Engineer: The target is 2-amino-4-hydroxy-6-hydroxymethyldihydropteridine diphosphokinase from Chloroflexota, possibly just one domain of it, and the binder is a nanobody.

Target sequence: MQNDRCHSKKVSTINISTNIYVGLGSNIGDRFSNITNATQMLRKLADTLTSSKLYETTPYGFSKQPAFLNSVCKLSTQLTPWLFLHYVKGIEKNLQRHKVFTNSPRTIDLDILMWGDIVLESQLLTIPHPRFHERMFVLDPLFEISQTLVHPLLNLTVGEMRQAVQKKEALEVRSSPVCVFQ

Starting nanobody: EVQLVESGGGVVQPGGSLRLSCAASGFLLRFFTGYWYRQAAGIERELIAAINFLGNTGYVDSVKGRFTISRDNSENTMYLQMNSLRAEDTGLYYCARSPFFSLNPLLGPEPESWGQGTLVTVSS

Here is the predicted structure of the unmutated complex.
């Protein structure tokens, strides 16, 4: 039932800000400017925002994959997950509007990683993000800013998730993120 | 629930000024694109000004340089300062909102929510 949404007439309409985590990635064009511009737009959706440093992933194995720059933002917001998703898709679209080619590669990817401790699974939105716990390019920047954050389904900290991925990568030919701006 | 309430309309002589207000409740205006539309008698409602969540503003040519849209997020209120008013500015003025986002805030689909309107009459 819509109890809180229908009956709240206070500043919590104006609800208490929820801490959320957003992953940012760019692998084409001026990757630094793309991430910086996206971060400034995200700041307008937040009461507070903390950004990790930028991390670059070298190409893995023999693949001709373009290198990514990645970061993670921790932000607090009064938006609902659906409205926030709408805006992140709008940001992605607007930063790609300078491309003239159809099917252009993405200039910026924005992923909702976690939303407080909620668990949401739907056709359009899955929170926590279903794979971030396997991705060093998310876990390294996330560890920088929130190493004790607990995954609500895995019941593991970011540090523990990162350590698990480190063990797996030690057994494989690896490409690890390198912080490029300190 | 979601409400938008316009005020500040009235009767003014040509060349005069008015400031319209759009008080929002049930949502935080800072997260939405806000619009001012007007409707003269016998004419369809037309978009005249917009401001998006980034603070970018846009104006149609007929009002550019004379009208200024602004927003006070602490009061959850949007404004339209109208200067150098002309007889053709007479009409019912509506504020509206949309979650649609574009860097040019004049672009986009029909707004999601509307006020009831405030009447501006420019006559001597």
């Amino acid at each position: 039932m819509q109890n809180d949404r229908c009956h709240s007439k206070k500043v919590s309409t104006i609800n208490i800000s929820t801490n959320i985590y957003v992953g940012l990635g760019s692998n084409i064009g001026d990757r630094f400017s793309n991430i910086t511009n996206a971060t400034q737009m995200l700041r307008k959706l937040a009461d507070t925002l903390t950004s990790s440093k930028l991390y670059e992933t070298t190409p893995y194995g023999f693949s001709k994959q373009p290198a990514f720059l990645n970061s993670v933002c921790k932000l607090s917001t009064q938006l609902t997950p659906w409205l926030f998703l709408h805006y992140v898709k709008g940001i992605e679209k607007n930063l790609q509007r300078h491309k003239v080619f159809t099917n252009s590669p993405r200039t910026i990817d924005l992923d909702i990683l976690m939303w407080g401790d909620i668990v949401l699974e739907s056709q359009l939105l899955t929170i926590p993000h279903p794979r971030f716990h396997e991705r060093m390019f998310v876990l390294d920047p996330l560890f920088e800013i929130s190493q004790t954050l607990v995954h609500p389904l895995l019941n593991l900290t970011v540090g523990e998730m990162r350590q698990a991925v480190q063990k797996k990568e030690a057994l494989e030919v690896r490409s690890s993120p390198v912080c490029v701006f300190q | 629930e979601v409400q938008l309430v316009e005020s500040g309309g009235g009767v003014v002589q040509p060349g005069g000024s008015l400031r319209l207000s759009c008080a929002a409740s049930g949502f935080l205006l800072r997260f939405f694109t806000g619009y001012w539309y007007r409707q003269a008698a016998g004419i369809e409602r037309e978009l005249i000004a917009a401001i998006n969540f980034l603070g970018n503003t846009g104006y149609v040519d007929s009002v550019k340089g004379r009208f200024t849209i602004s927003r006070d997020n602490s009061e959850n209120t949007m404004y339209l300062q109208m200067n150098s008013l002309r007889a053709e500015d007479t009409g019912l003025y509506y504020c509206a909102r949309s979650p649609f986002f574009s860097l040019n805030p004049l672009l986009g689909p029909e707004p999601e929510s509307w006020g009831q309107g405030t009447l501006v009459t420019v006559s001597s």

Where does the nanobody sit?

Analyst: Its three binding loops, CDR1 to CDR3, meet a mostly helical site around target residues M41 to D47 and Q78 to H98. Numbering runs sequentially along each chain, not by an antibody scheme. Structures and outcomes alike are computed rather than measured, with each effect reflecting how a model rates one predicted interface against another.

Engineer: Each step modifies the best design so far, the parent. What does F32D in CDR1 do?

Analyst: Predicted affinity falls sharply. Binder F32 rests against target L83, and with aspartate the model finds no reliable placement for the nanobody. A charged group is probably a poor partner for that hydrophobic side chain. F32 stays.

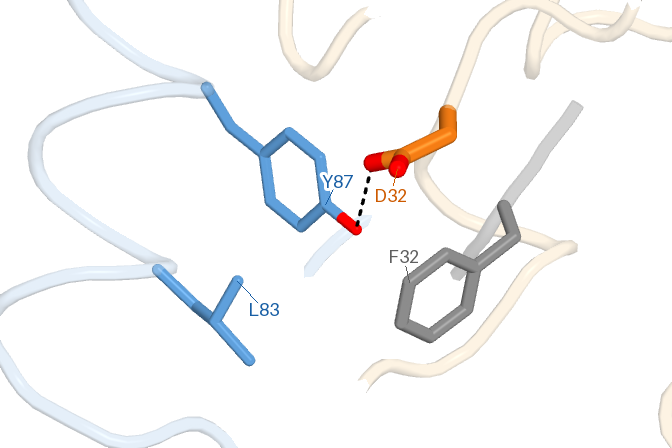
F32D near target L83 and Y87, with the old side chain gray, the new one orange and target residues blue. These views use one predicted model apiece and draw its polar contacts as dashes; a bond that most other predictions lack is treated as absent in the text.

Engineer: What about L28Y, F53W and S98Y, one in each loop?

Analyst: The modelled interface deteriorates badly, so all are dropped. In the parent, L28 touches target Q78, F53 lies against target K44, L45 and Y87, and S98 grazes Y87. The variant has no dependable pose. Every replacement adds bulk, so crowding is plausible, but none can be singled out.

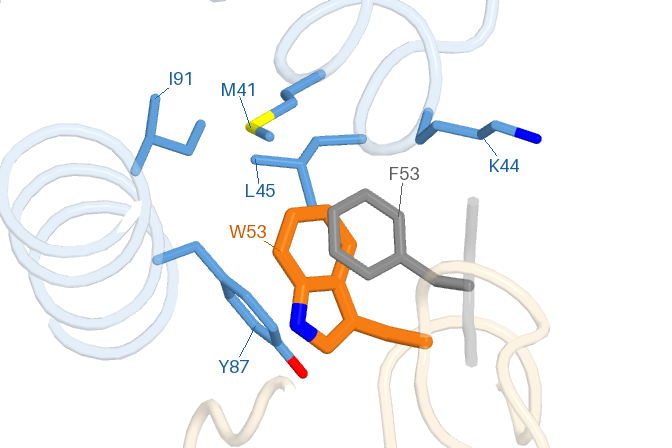
F53W with target M41, K44, L45, Y87 and I91.

Engineer: And R30F in CDR1?

Analyst: It is predicted to be very damaging, and R30 remains. The arginine forms a salt bridge with target D47, which uncharged phenylalanine cannot make. Losing that pairing may be why the nanobody's placement becomes uncertain.

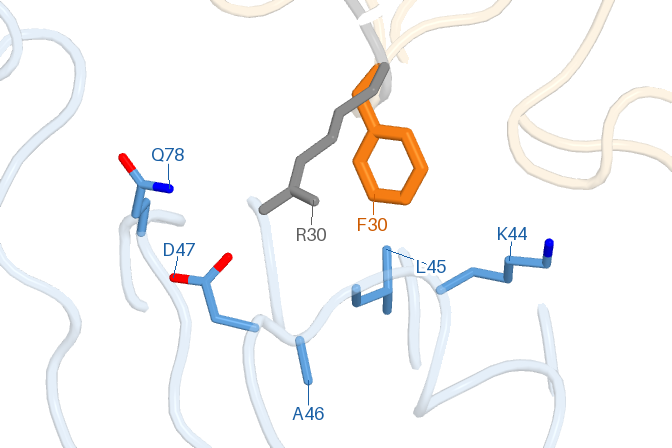
R30F overlaid on the parent's pose, near target K44, L45, A46, D47 and Q78.

Engineer: How do R30M, F31Y and F100N fare together?

Analyst: By the model, this variant is far less likely to bind, and the parent stands. Methionine cannot keep the salt bridge to target D47. Binder F31 normally nestles against target L45, Q78 and L79, while F100 in CDR3 only brushes target H86. No trustworthy pose emerges, and the effects cannot be separated.

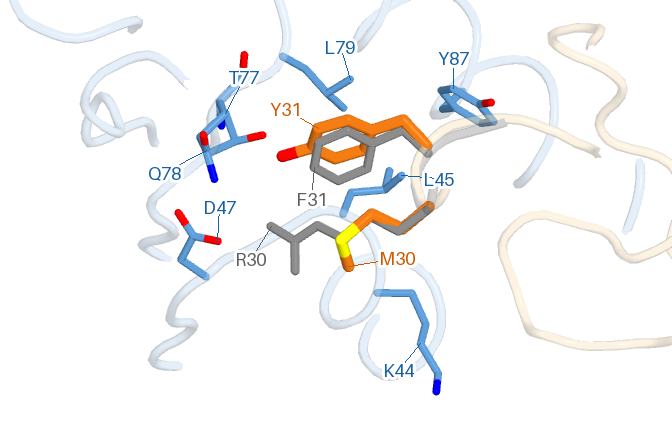
F31Y and R30M overlaid on the parent's pose, near target L45, D47, Q78 and L79.

Engineer: What happens with L28S alone?

Analyst: Predicted affinity falls, so L28 is retained. Leucine leans on target Q78, and with serine the docking is uncertain. The short, polar side chain probably covers too little of that target loop.

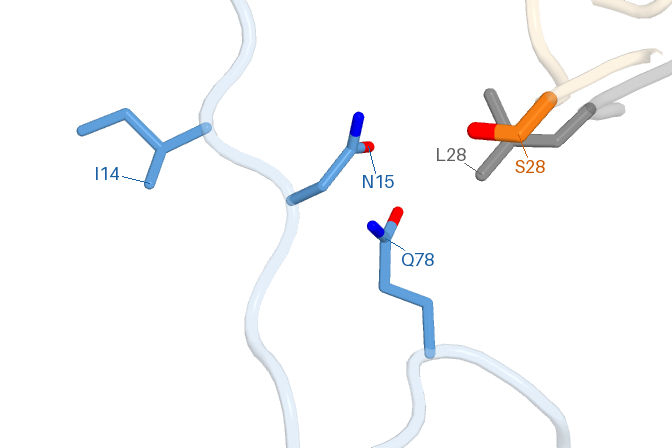
L28S beside target I14, N15 and Q78.

Engineer: In CDR2, what does L54Y do?

Analyst: It makes the modelled interface deteriorate severely and is discarded. Binder L54 fits against target M41 and K44, whose long side chains offer nonpolar surface. Tyrosine yields no convincing pose, perhaps because its rigid ring needs more room.

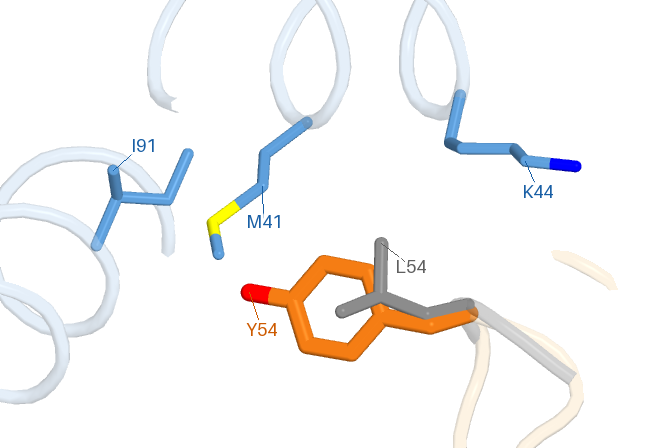
L54Y overlaid on the parent's pose, with target M41, K44 and I91.

Engineer: And L103P in CDR3?

Analyst: Predicted affinity drops steeply, leaving the parent unchanged. Binder L103 lies against target N94 and makes a backbone hydrogen bond to it. Proline lacks an amide hydrogen and restricts the backbone, either of which could explain why the variant has no settled placement.

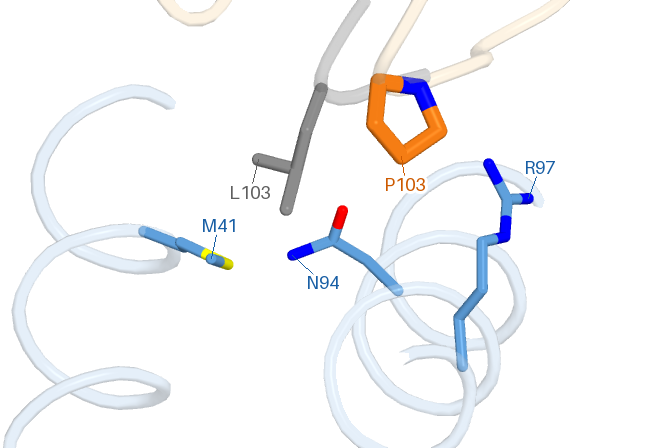
L103P near target M41, N94 and R97.

Engineer: Suppose CDR3 takes P99Q, F101T and L103F at once.

Analyst: That combination is predicted to be highly damaging and is not kept. Binder P99 and L103 make backbone hydrogen bonds to target H86 and N94 respectively, and F101 spreads across target Y87, G90, I91 and N94. Threonine probably cannot cover that helical face, but with simultaneous changes and no reliable pose, the cause stays open.

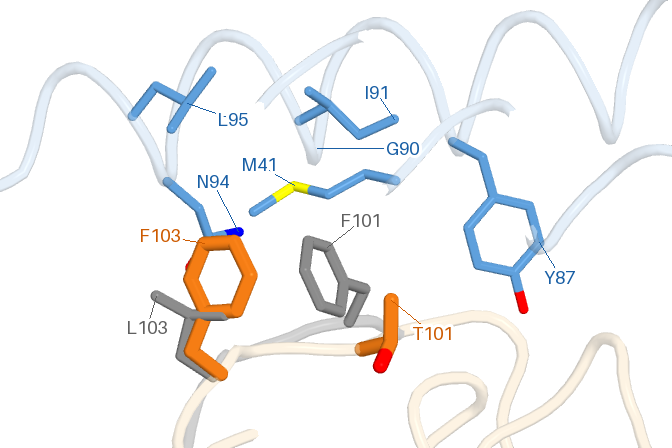
F101T and L103F overlaid on the parent's pose, near target Y87, G90, I91, N94 and L95.

Engineer: What about T57I in CDR2, with P99T and S102D in CDR3?

Analyst: Predicted affinity rises sharply, and this becomes the parent. T99 keeps the backbone hydrogen bond to target H86 and adds contact with target L83. Binder position 57 has no consistent target contact before or after, and position 102 only skims target N94 either way. The added packing, or a loop freed from proline, may help, but the gain belongs to the set.

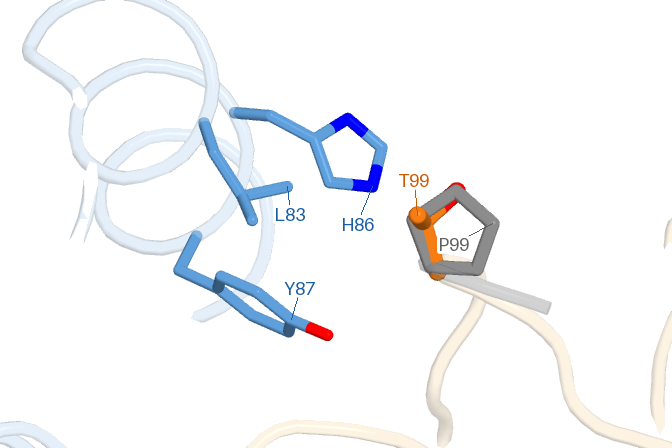
P99T with target L83, H86 and Y87.

Engineer: On that parent, what does L103F do alone?

Analyst: The modelled interface improves, and F103 is carried forward. Where leucine lay against target N94 only, the ring also reaches target M41, L95 and H98, with the backbone hydrogen bond intact. It appears to fill a partly hydrophobic space. The same replacement was in a losing combination on the earlier parent, so a group's result need not apply to each member.

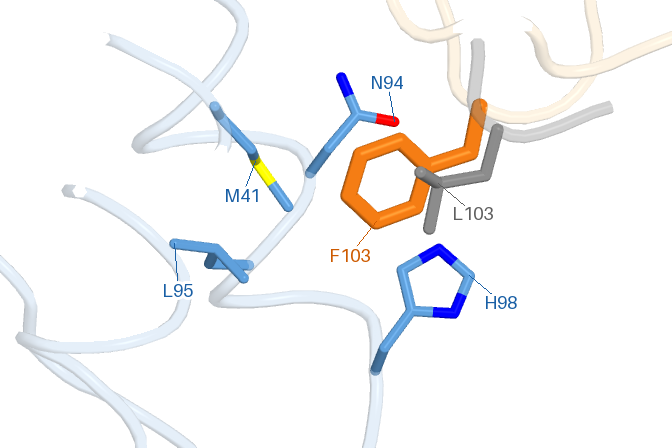
L103F among target M41, N94, L95 and H98.

Engineer: What does F103G do at the same position?

Analyst: Binding becomes much less likely, by the model, so F103 stays. Glycine keeps only a faint touch on target N94, losing the ring's packing and the backbone hydrogen bond. Binder F101 regains a contact with N94 that this parent lacks, but that evidently does not compensate.

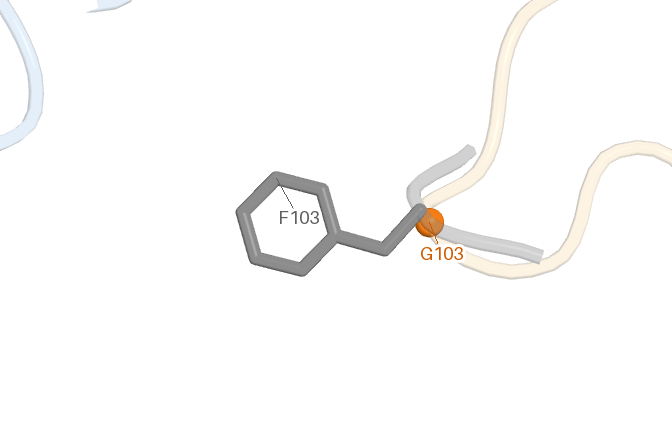
F103G, with the parent overlaid on the variant's pose and no target residue close enough to draw.

Engineer: How about R30Y, F31M and F101I?

Analyst: Together they are predicted to be severely damaging, and none is adopted. They remove the charge that pairs with target D47, the ring against target L45 and L79, and the ring over target Y87, G90 and I91. The model cannot place the variant with confidence, and any of these losses could contribute.

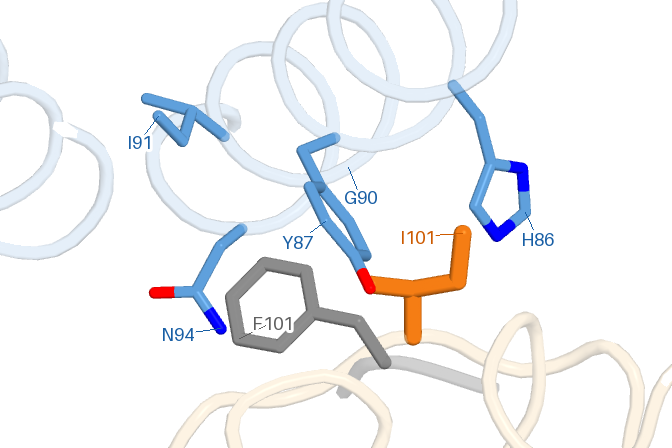
F101I near target H86, Y87, G90, I91 and N94.

Engineer: Back in CDR1, what comes of F32L?

Analyst: Predicted affinity falls a long way, and the parent keeps F32. Leucine loses the contact with target L83 and merely grazes target Y87. Since aspartate also fares badly here, the position seems to need the reach or flat shape of the ring, beyond simple hydrophobicity.

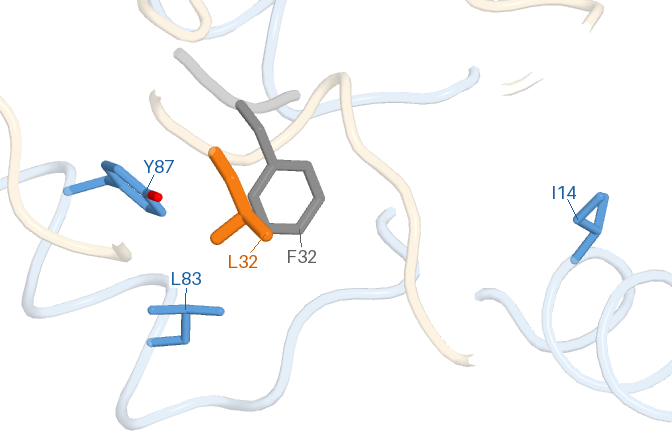
F32L with target I14, L83 and Y87.

Engineer: And F53Y, F101L and D102N in one step?

Analyst: The modelled interface deteriorates greatly, so the parent holds. In this parent, which carries F103, D102 forms a salt bridge with target R97 that neutral asparagine cannot keep. F53Y adds a hydroxyl to the ring against target K44, L45 and Y87, and F101L removes the ring over target G90. Without a credible pose, their shares of the loss are unknown.

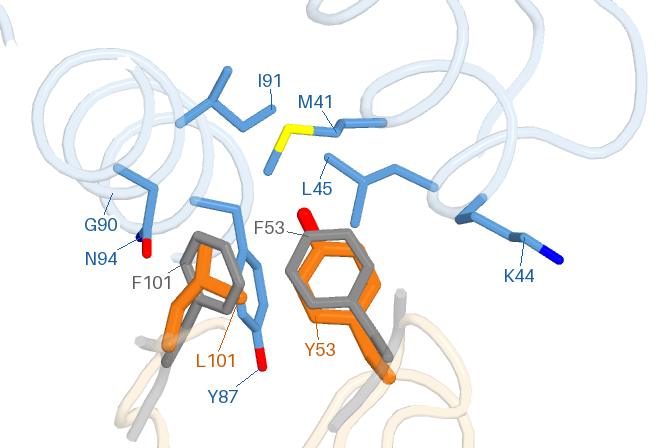
F53Y and F101L near target K44, L45, Y87, G90 and I91.

Engineer: What follows from L54M, F100H and F101Y?

Analyst: There is a large fall in predicted affinity, and the set is rejected. M54 keeps leucine's contacts with target M41 and K44, while H100 loses a light touch on target H86. Y101 still covers target Y87 and G90 but no longer I91. Its hydroxyl may shift the ring away from that hydrophobic side chain, though this step does not isolate it.

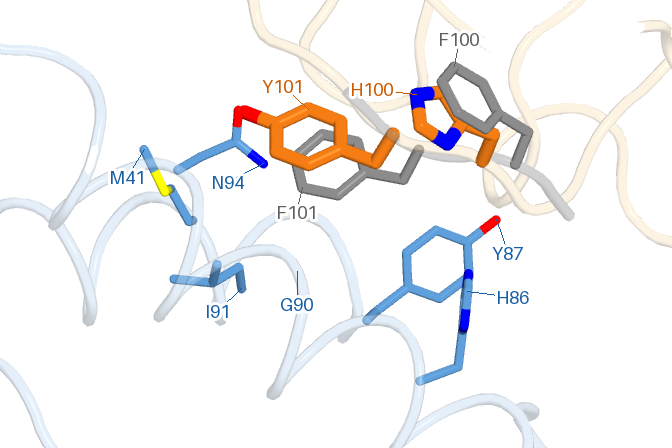
F101Y and F100H near target H86, Y87, G90 and I91.

Engineer: What does F31Y do by itself?

Analyst: The model makes it less likely to bind, so F31 remains. Tyrosine preserves the contacts with target L45 and L79 and the backbone hydrogen bond to target Y87, and adds contact with target Q78. The contacts do not explain the loss, although partly burying a hydroxyl could carry a cost.

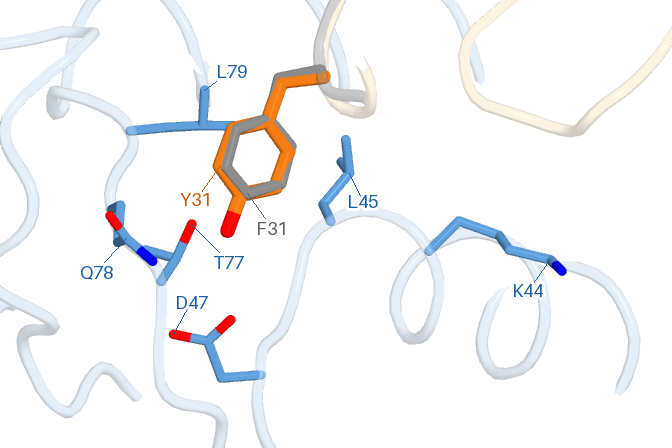
F31Y beside target L45, D47, Q78 and L79.

Engineer: Which design comes out best overall?

Analyst: The one carrying T57I, P99T, S102D and L103F. Its interface is modelled with confidence, and its predicted affinity is far above that of the starting nanobody.

Final sequence: EVQLVESGGGVVQPGGSLRLSCAASGFLLRFFTGYWYRQAAGIERELIAAINFLGNIGYVDSVKGRFTISRDNSENTMYLQMNSLRAEDTGLYYCARSTFFDFNPLLGPEPESWGQGTLVTVSS

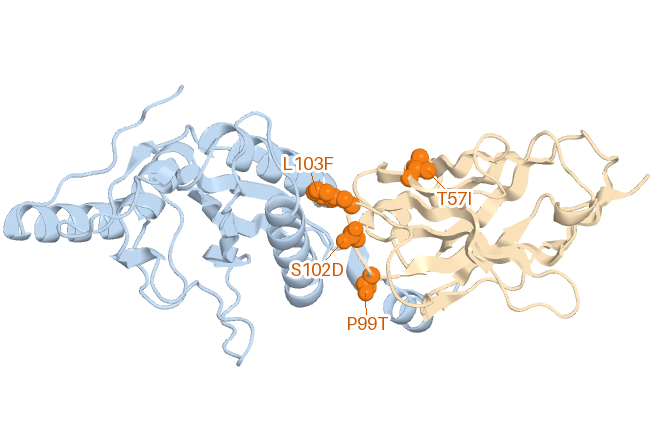
The whole final complex, with the target pale blue, the binder pale orange and the side chains that differ from the start as orange spheres.

Engineer: So what does this target want from a binder?

Analyst: The predictions favor hydrophobic side chains across its helices, supported by salt bridges. That means phenylalanine at binder position 31 against target L45 and L79, at 32 against L83, at 53 against K44, L45 and Y87, at 101 over Y87, G90 and I91, and at 103 against M41, N94, L95 and H98. Leucine suits binder position 28, by target Q78, and position 54, by target M41 and K44.

Binder R30 pairs with target D47, and binder D102 with target R97. Binder T99 touches target L83, and backbone hydrogen bonds link binder positions 31, 99 and 103 to target Y87, H86 and N94. The preferences at 53, 99, 101 and 102 are less certain, because those positions change only in combinations.

The predictions argue against losing the charge at binder position 30, shrinking the side chains at 28, 32 or 103, putting proline at 103, or using tyrosine at 31 or 54.